The target was riboflavin synthase from Ichthyocystis, with the sequence: MFTGIISGVGRVISVCPKSSGASVFVELCRDRSSGFDLSLVSVGDSVCVSGVCLTVVSVTDAGCGFDVSAETLSCTCLLDVTGALVNLETSLRPSSLVGGHFVYGHVDCVGKIVVWRSVCDSQEMVVSIPPLFAPYIARKCSIAVDGISLTVNGVEDGVEDVRFSVNLIPHTLSHTTSSNFDLSTSVNVEVDMMARYASRCAEVFLNCSRNNGV

The starting binder was a nanobody, numbered sequentially along its chain: QVQLQESGGGLVQAGESLRLSCAASGGTSSLSAMGWFRQAPGKEREFVASIKSKSDFTYAMDFVKGRFTISRDNSKNTLYLQMNSLKPEDTAVYYCAAQRFPLDLLKVEYYNYWGQGTQVTVSS

A model of the two together, with the target as the first chain:
């Protein structure tokens, strides 16, 4: 479990295909990783890599290796792209501060950036995702984008997509991969788990109402 | 608007090979993945193989591993399916398909664009 507060930035150095997935090695970008201490990372630990919860299978002085399933690679972006920059966060401890929201590292979909523009010192970002995720997106709710905990400022439902807007403040831009975003960048998106449970409860309630002739 | 056109289908004998092609046009830079599906008479459309646009990551079903190879020529915006050691069970209409969002590559409902299909018939 994670918070969506990024502690380091890494780069995918190698992607070695396997019969059912890939071995991926992520090297730490030391100038952008002051909150990510490799000496505290062990084999078997969970690390969130741009929103994807992965188990560490190797650790070196330079970074971490992971075995990534074919299913994960089919549903996410970045991990199979040599040279890609990724956000890094170690799993929560009982004493950890939760500065963002609870992030599971289970990517729901890949979205595309359709608006990227400066607003004073910040960036406005609008992300387009499949319309089936519209029930999980609301104004003032949390959302994870490449593992970054962000607040939704606006939502626009469409036939072919749903779009949500967020504002990226200078601290986020300087401490995450988001400084390298532009139009048409693909991003990993995880909806808030609370929204998923609420939507499921509403679905069950509506089905009961239909069965009772409502 | 994205358009997909399959070619290369036909009648072959068991053990022979075919190469299917799918030409993509009309704003293909928006595509995140392309793939092949097949539909035998009286059966549901099933996933065969796919490839992501940006990473050359490929995924293929077990029943075709070692026999079918998916590939892509980015300069021609063309997807290929090399089908070797064909069996009568491979008889189907083969569809080229593409995704806007790289969701689950195996799920029919996540493919936004489809070709008209090409018939492959394998006689025993």
């Amino acid at each position: 479990m994670f918070t969506g507060i990024i502690s380091g930035v890494g780069r995918v150095i190698s992607v070695c295909p396997k019969s059912s997935g890939a071995s991926v090695f992520v090297e730490l970008c030391r100038d952008r990783s002051s909150g990510f201490d490799l000496s505290l990372v062990s084999v078997g630990d969970s690390v969130c890599v741009s929103g994807v919860c992965l188990t560490v299978v190797s650790v070196t002085d330079a970074g971490c290796g992971f075995d990534v399933s074919a299913e994960t690679l089919s549903c996410t972006c970045l991990l199979d792209v040599t040279g890609a920059l990724v956000n890094l966060e170690t799993s929560l401890r009982p004493s950890s501060l939760v500065g963002g929201h609870f992030v599971y590292g289970h990517v729901d979909c890949v979205g595309k950036i359709v608006v990227w523009r400066s607003v004073c010192d910040s960036q406005e970002m609008v992300v387009s995702i499949p319309p089936l995720f519209a029930p999980y997106i609301a104004r003032k709710c949390s959302i994870a984008v490449d593992g970054i905990s962000l607040t939704v400022n606006g939502v626009e439902d469409g036939v072919e997509d749903v779009r949500f807007s967020v504002n990226l403040i200078p601290h986020t831009l300087s401490h995450t991969t988001s400084s390298n975003f532009d139009l048409s960048t693909s991003v990993n998106v995880e909806v808030d788990m609370m929204a998923r449970y609420a939507s499921r409860c509403a679905e069950v309630f509506l089905n009961c109402s239909r069965n009772n002739g409502v | 608007q994205v358009q997909l056109q399959e070619s290369g289908g036909g009648l072959v004998q068991a053990g022979e090979s075919l190469r299917l092609s799918c030409a993509a046009s009309g704003g293909t830079s928006s595509l995140s993945a392309m793939g092949w599906f097949r539909q035998a008479p009286g059966k549901e459309r099933e996933f065969v193989a796919s490839i992501k646009s940006k990473s050359d990551f490929t995924y293929a079903m077990d029943f075709v591993k070692g026999r079918f190879t998916i590939s892509r020529d980015n300069s021609k915006n063309t997807l290929y399916l090399q089908m070797n050691s064909l069996k009568p069970e491979d008889t189907a209409v083969y569809y080229c398909a593409a995704q806007r969002f790289p969701l689950d590559l195996l799920k029919v409902e996540y493919y936004n664009y489809w070709g008209q299909g090409t018939q492959v018939t394998v006689s025993s």

All structures and effects on binding described here were computed rather than measured, and are at best reasonable guesses.

The first step made two binder replacements, S to D at position 55 and P to A at position 102. S55 had hydrogen-bonded to target D80, and P102 had rested against target V110. Relative to the starting design, predicted affinity was greatly lowered. No reliable binding arrangement emerged. Repulsion between the new aspartate and target D80 was plausible, but the replacements could not be judged separately.

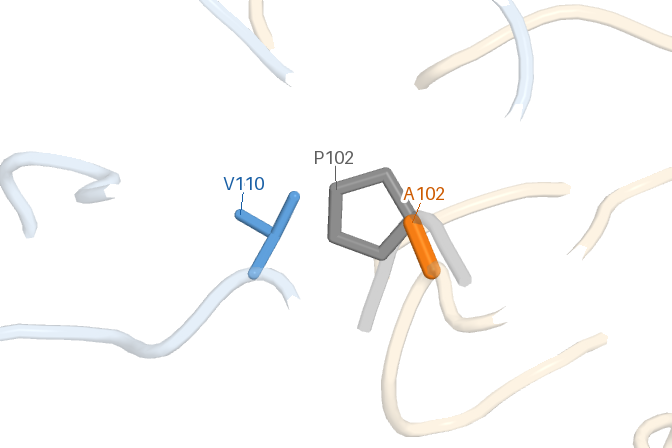
P to A at binder position 102 beside target V110, with the old side chain in gray, the new one in orange and the target in blue. These views use one predicted model apiece and draw its polar contacts as dashes; the description keeps to bonds found in a majority of the models.

The next step combined K to T at position 52 with L to I at position 103. Binder K52 had formed a salt bridge with target D80 and hydrogen bonds to the backbone of L73 and T76, while binder L103 had touched target C109, P130 and F133. Against the current lead, still the starting design, modelled binding was far weaker. The variant could not be placed with confidence, perhaps because threonine lacks lysine's reach and charge.

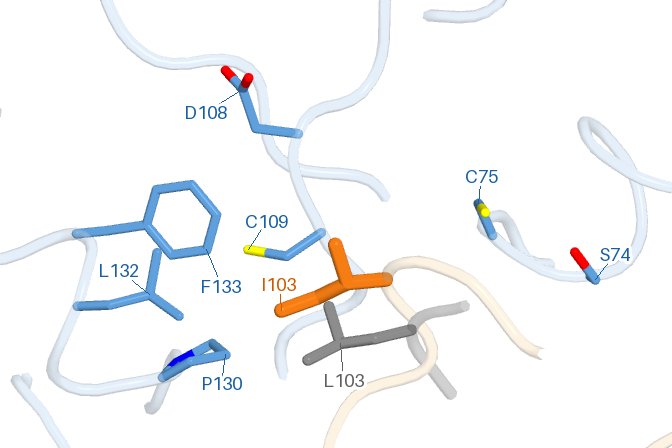
L to I at binder position 103, with target C109, P130 and F133.

The third step replaced F with S at position 57, where the ring had lain against target L73, S74 and D80. This binder was predicted to hold the target much more loosely. Its placement was uncertain, and a small polar residue probably could not cover the surface that the ring had buried.

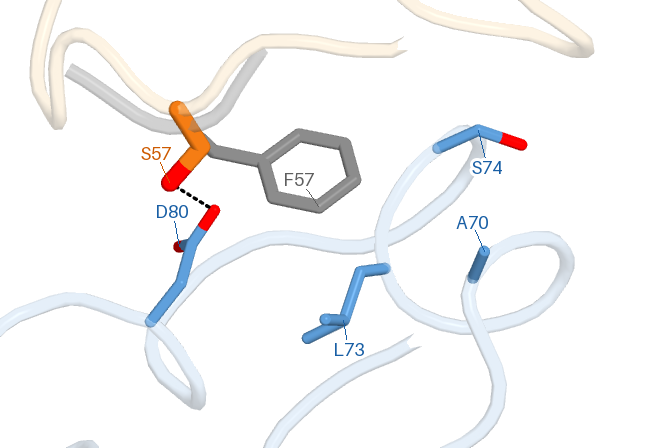
F to S at binder position 57, with target L73, S74 and D80.

S to R at position 55 then exchanged the serine bonded to target D80 for a long, positive side chain. The computed effect on binding was strongly negative. No dependable contacts could be assigned. Since arginine's charge should complement an aspartate, its size seemed the likelier difficulty.

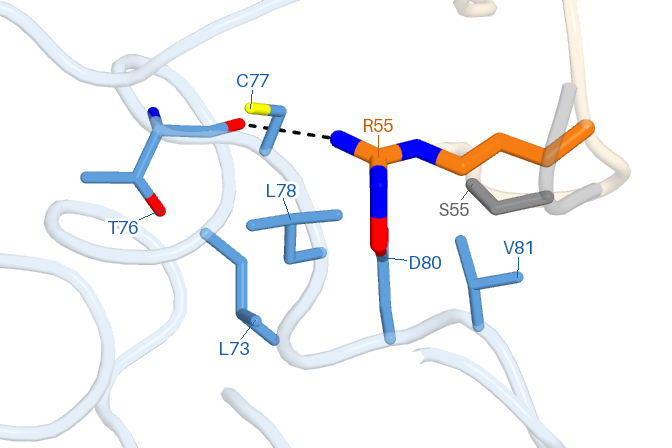
S to R at binder position 55, with target C77, D80 and V81.

The fifth step, K to Q at position 52, altered the lysine linking target D80 with the backbone of L73 and T76. Relative to the current lead, expected affinity was sharply lowered. The complex was poorly defined. Glutamine can donate hydrogen bonds but is shorter and neutral, suggesting that charge or reach mattered here.

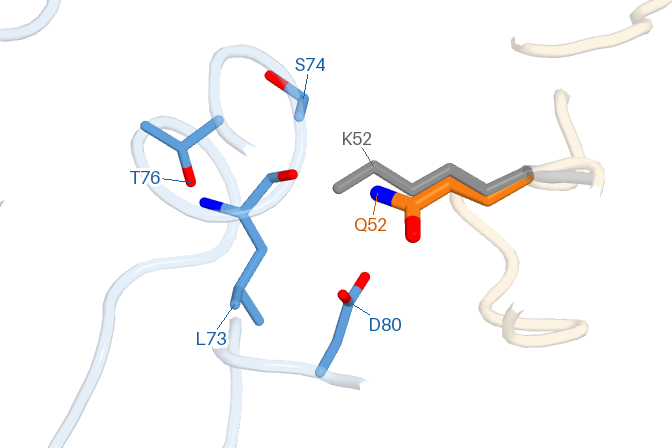
K to Q at binder position 52, laid onto the earlier design's pose, with target L73, T76 and D80.

S to R at position 55 was next paired with L to W at position 103. The serine had engaged target D80, and the leucine target C109, P130 and F133. Compared with the current lead, predicted binding was weaker. The loss was smaller than with the arginine alone, so tryptophan may have partly compensated, but there was no trustworthy structure to show how.

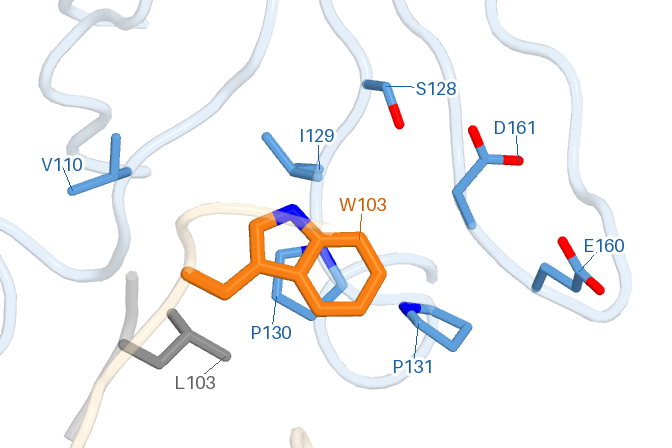
L to W at binder position 103, with target V110, I129 and P130.

The seventh step introduced L to I at both positions 31 and 103. Binder L31 had made no lasting target contact, whereas L103 had met target C109, P130 and F133. This variant was predicted to bind more tightly, and it became the current lead.

Binder I103 touched only target P130. Binder S55 and Y59 gained hydrogen bonds to the backbone of target D80 and L73, respectively, and the backbone bond to target K112 passed from binder S30 to S29. Binder K52 lost its packing against target S74, as did binder Y59 against target A70. A small resettling of the loops may have helped, though neither replacement could be credited alone.

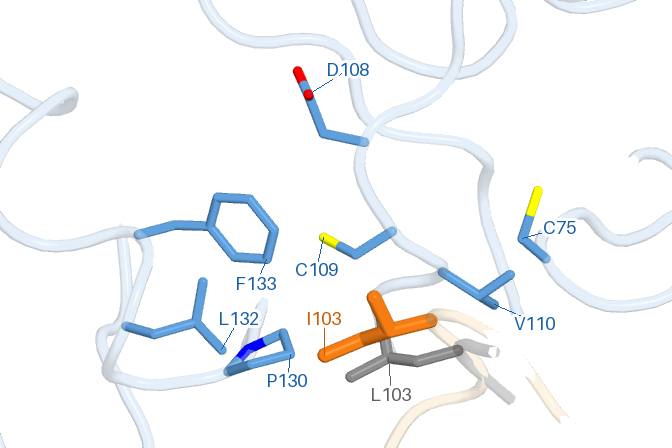
L to I at binder position 103, with target C109, V110, P130 and F133.

With both isoleucines carried forward, K to Y at position 52 put an aromatic residue in place of the lysine bonded to target L73, T76 and D80. The modelled effect on binding was strongly negative. No convincing arrangement was found, plausibly because tyrosine, despite its length, cannot form the salt bridge.

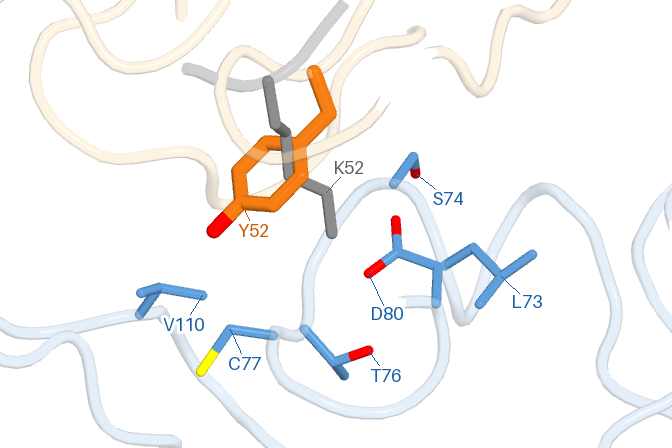
K to Y at binder position 52, with target L73, T76 and D80.

The ninth step was F to E at position 57, whose ring now contacted target P17, G21, A22, L73 and D80. Predicted affinity fell far below that of the current lead. The new contacts were unresolved, but burying a carboxylate on a largely nonpolar patch beside an aspartate would probably be costly.

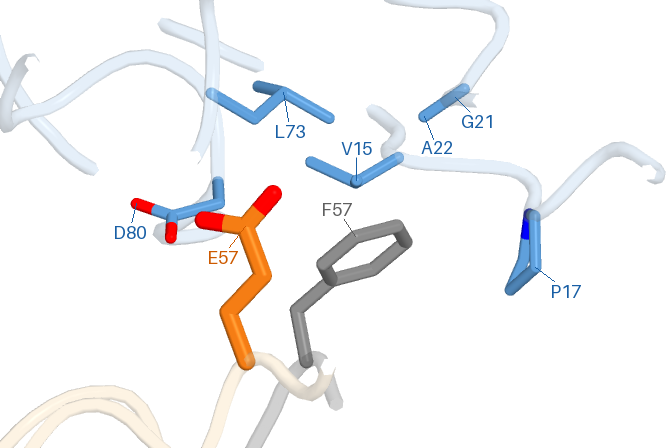
F to E at binder position 57, laid onto the earlier design's pose, with target P17, A22, L73 and D80.

L to F at position 106 enlarged a CDR3 residue that had no persistent contact with the target. Against the current lead, computed binding was stronger, and the replacement was kept. Binder F106 lay against A70 and S74 on a target helix. The larger ring apparently reached a surface that leucine had left uncovered.

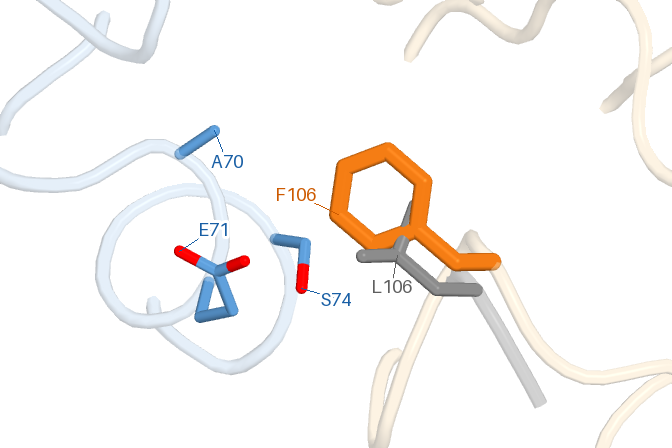
L to F at binder position 106, with target A70, E71 and S74.

On this new lead, the eleventh step revisited F to S at position 57, where the ring covered target V15, P17, A22, L73 and D80. The binder was predicted to hold the target far more loosely. S57 touched and hydrogen-bonded to target D80 but reached none of the ring's other partners. Binder S55 lost its bond to the target D80 backbone, while binder F106 gained contact with target E71. The added contacts apparently could not repay the lost hydrophobic packing.

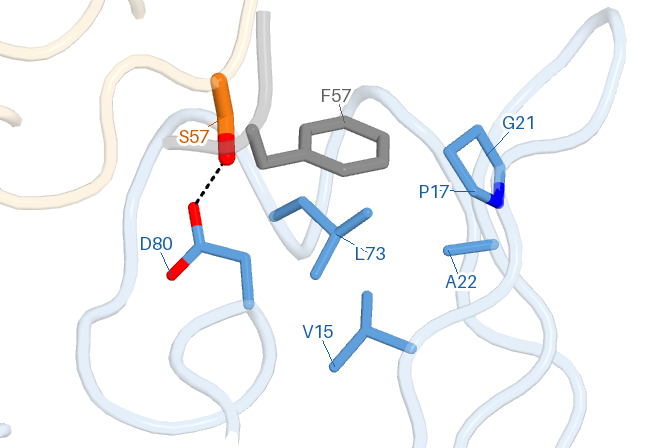
F to S at binder position 57, with target V15, P17, A22, L73 and D80.

P to F at position 102 replaced a proline that both touched target V110 and shared a backbone hydrogen bond with it. The predicted effect on binding was about neutral, and the current lead stayed. F102 kept those interactions and also reached target S74, C75 and T76. Binder K52, D104 and L105 gained contacts, but binder Y59 lost its bond to target L73 and its packing on S74. Gains and losses may have cancelled.

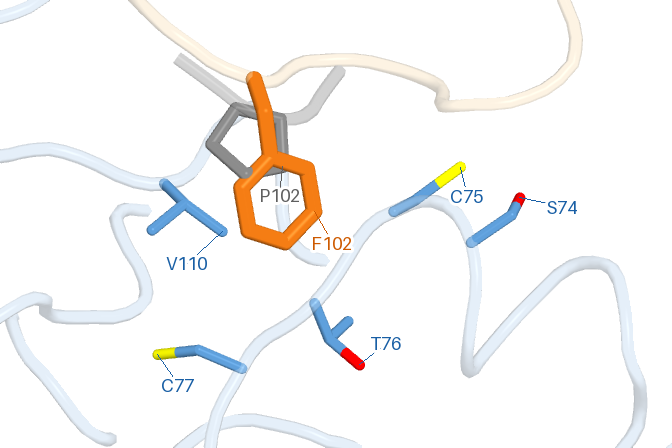
P to F at binder position 102, with target S74, C75, T76 and V110.

The thirteenth step joined K to N at position 52 with F to M at position 101. The lysine had bonded to target L73, T76 and D80, and the phenylalanine had rested on target S128, I129, P130 and D161. Relative to the current lead, modelled affinity was greatly lowered. No reliable complex emerged. Losing the lysine could have been enough, so the effect of methionine remained unknown.

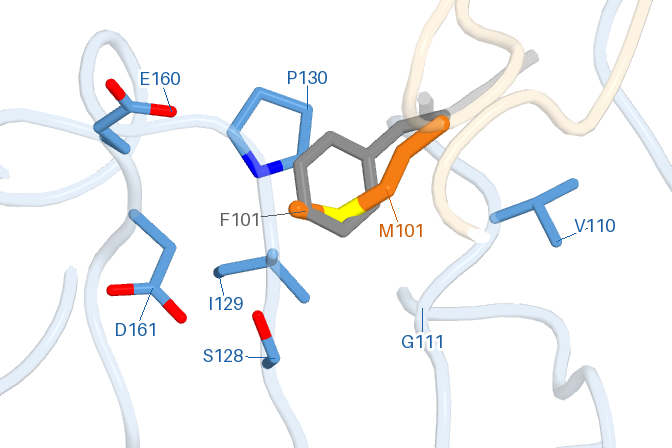
F to M at binder position 101, with target S128, I129, P130 and D161.

The same residues, with the same target partners, were then replaced by way of K to F at position 52 and F to Y at position 101. Compared with the current lead, expected binding was far weaker. Placement was again uncertain, and the missing salt bridge may have masked any effect of the added hydroxyl.

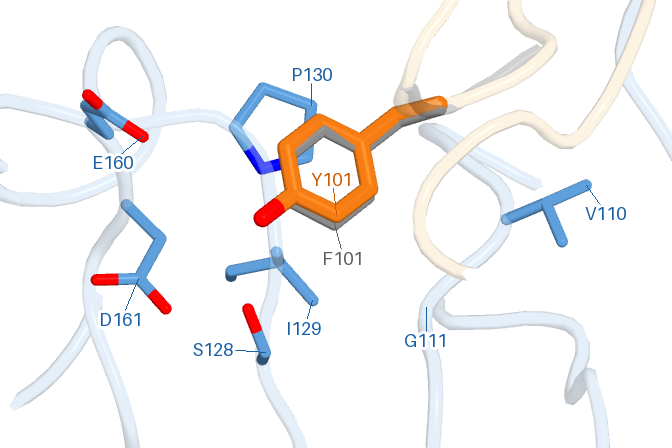
F to Y at binder position 101, laid onto the earlier design's pose, with target S128, P130 and D161.

The fifteenth step combined I to S at position 31 with Y to F at position 59. Binder I31 had no stable target partner. Y59 had touched target L73 and S74 and hydrogen-bonded to D80 and the L73 backbone. The variant was predicted to bind much like the current lead and was not kept.

Binder S31 bonded to target S186, and binder F59 lay against target A70, L73 and S74 without the tyrosine's hydrogen bonds. Binder S29, K54 and S55 also lost hydrogen bonds. Either these bonds contributed little or the new contacts offset them.

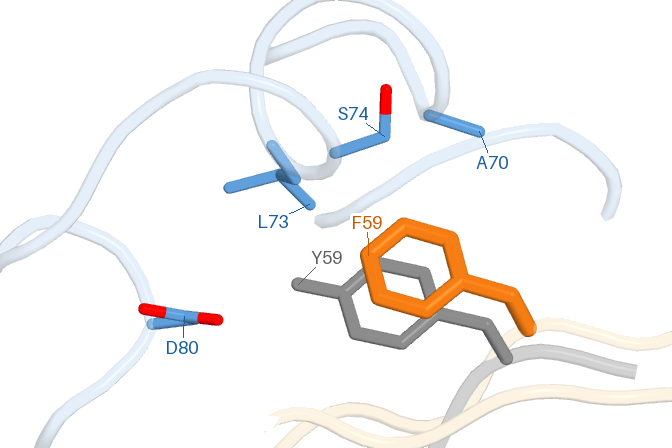
Y to F at binder position 59, with target A70, L73, S74 and D80.

K to R at position 54 was then made together with F to L at position 106. Binder K54 had bonded to the backbone of target S184, and binder F106 had covered target A70 and S74. The computed effect on binding was negative. R54 only grazed target V81, L106 found no lasting partner, and binder S55 and F57 each lost an interaction with target D80. Undoing the earlier gain at position 106 probably contributed, leaving the arginine's share unclear.

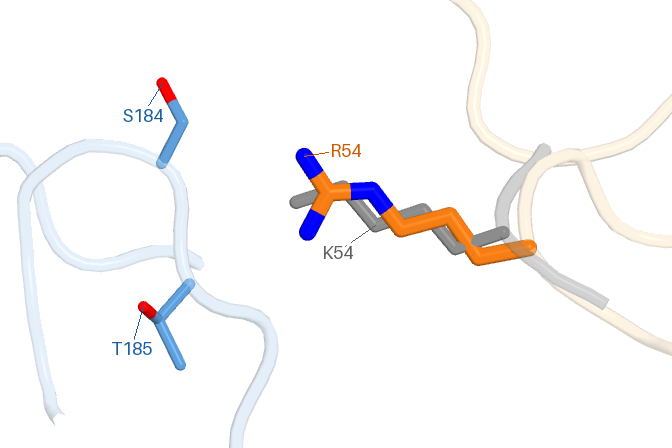
K to R at binder position 54, with target S184 and T185.

The seventeenth step paired F to E at position 57 with F to I at position 101. The first ring had contacted target V15, P17, A22, L73 and D80, and the second target S128, I129, P130 and D161. Relative to the current lead, predicted affinity was sharply lowered. The interface could not be defined. Glutamate at position 57 had already caused a large predicted loss alone, so little could be inferred about the isoleucine.

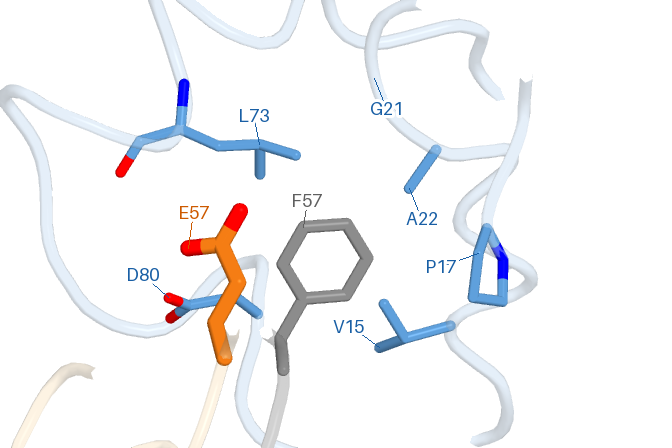
F to E at binder position 57, laid onto the earlier design's pose, with target V15, P17, L73 and D80.

P to I at position 102 exchanged the proline lying against target V110 for a branched aliphatic residue. This binder was predicted to hold the target far more tightly, and it became the current lead. I102 retained the packing and backbone bond with target V110 and added contact with target C75. Binder S32 and the S30 backbone bonded to target K112 in place of binder S29. Binder K52 gained packing against target D80, while binder Y59 lost its bond to target L73.

Phenylalanine had also reached target C75 without a predicted benefit, so that contact alone did not explain the gain. The compact, β-branched isoleucine may have better suited both the available space and an extended backbone beside the target strand.

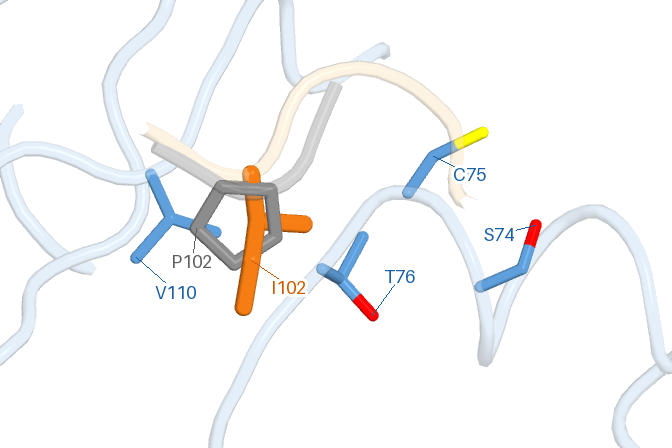
P to I at binder position 102, with target S74, C75, T76 and V110.

The best design overall carried L to I at positions 31 and 103, P to I at position 102 and L to F at position 106. Its interface was confidently modelled, and its predicted binding was far stronger than at the start. Its sequence was: QVQLQESGGGLVQAGESLRLSCAASGGTSSISAMGWFRQAPGKEREFVASIKSKSDFTYAMDFVKGRFTISRDNSKNTLYLQMNSLKPEDTAVYYCAAQRFIIDLFKVEYYNYWGQGTQVTVSS

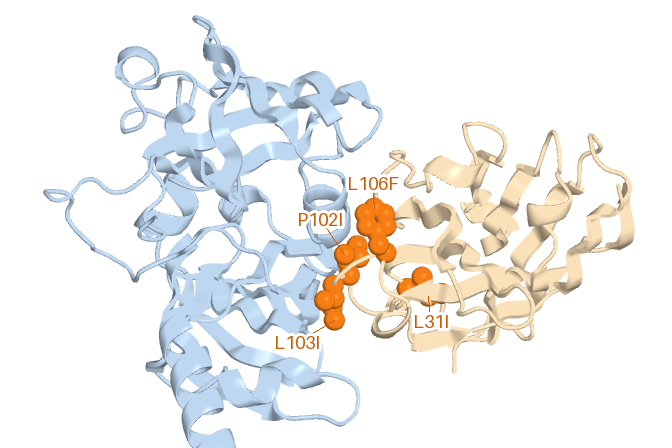
The whole final complex, with the target in pale blue, the binder in pale orange and side chains differing from the start as orange spheres.

Taken together, the predictions favored a binder anchored in CDR2 by a lysine at position 52, bridging target D80 and the backbone of L73 and T76, and by a phenylalanine at position 57, covering target V15, P17, A22 and L73. A small hydrogen-bonding serine suited binder position 55. In CDR3 they favored isoleucine at position 102 against target C75 and V110, and an aromatic ring at position 106 against the target helix at A70 to S74. Binder F101 and I103 supplied hydrophobic contact around target P130, although neither position was varied alone. The predictions argued against giving up the lysine at position 52, placing a small polar or acidic residue at position 57, or putting arginine, and possibly aspartate, at position 55.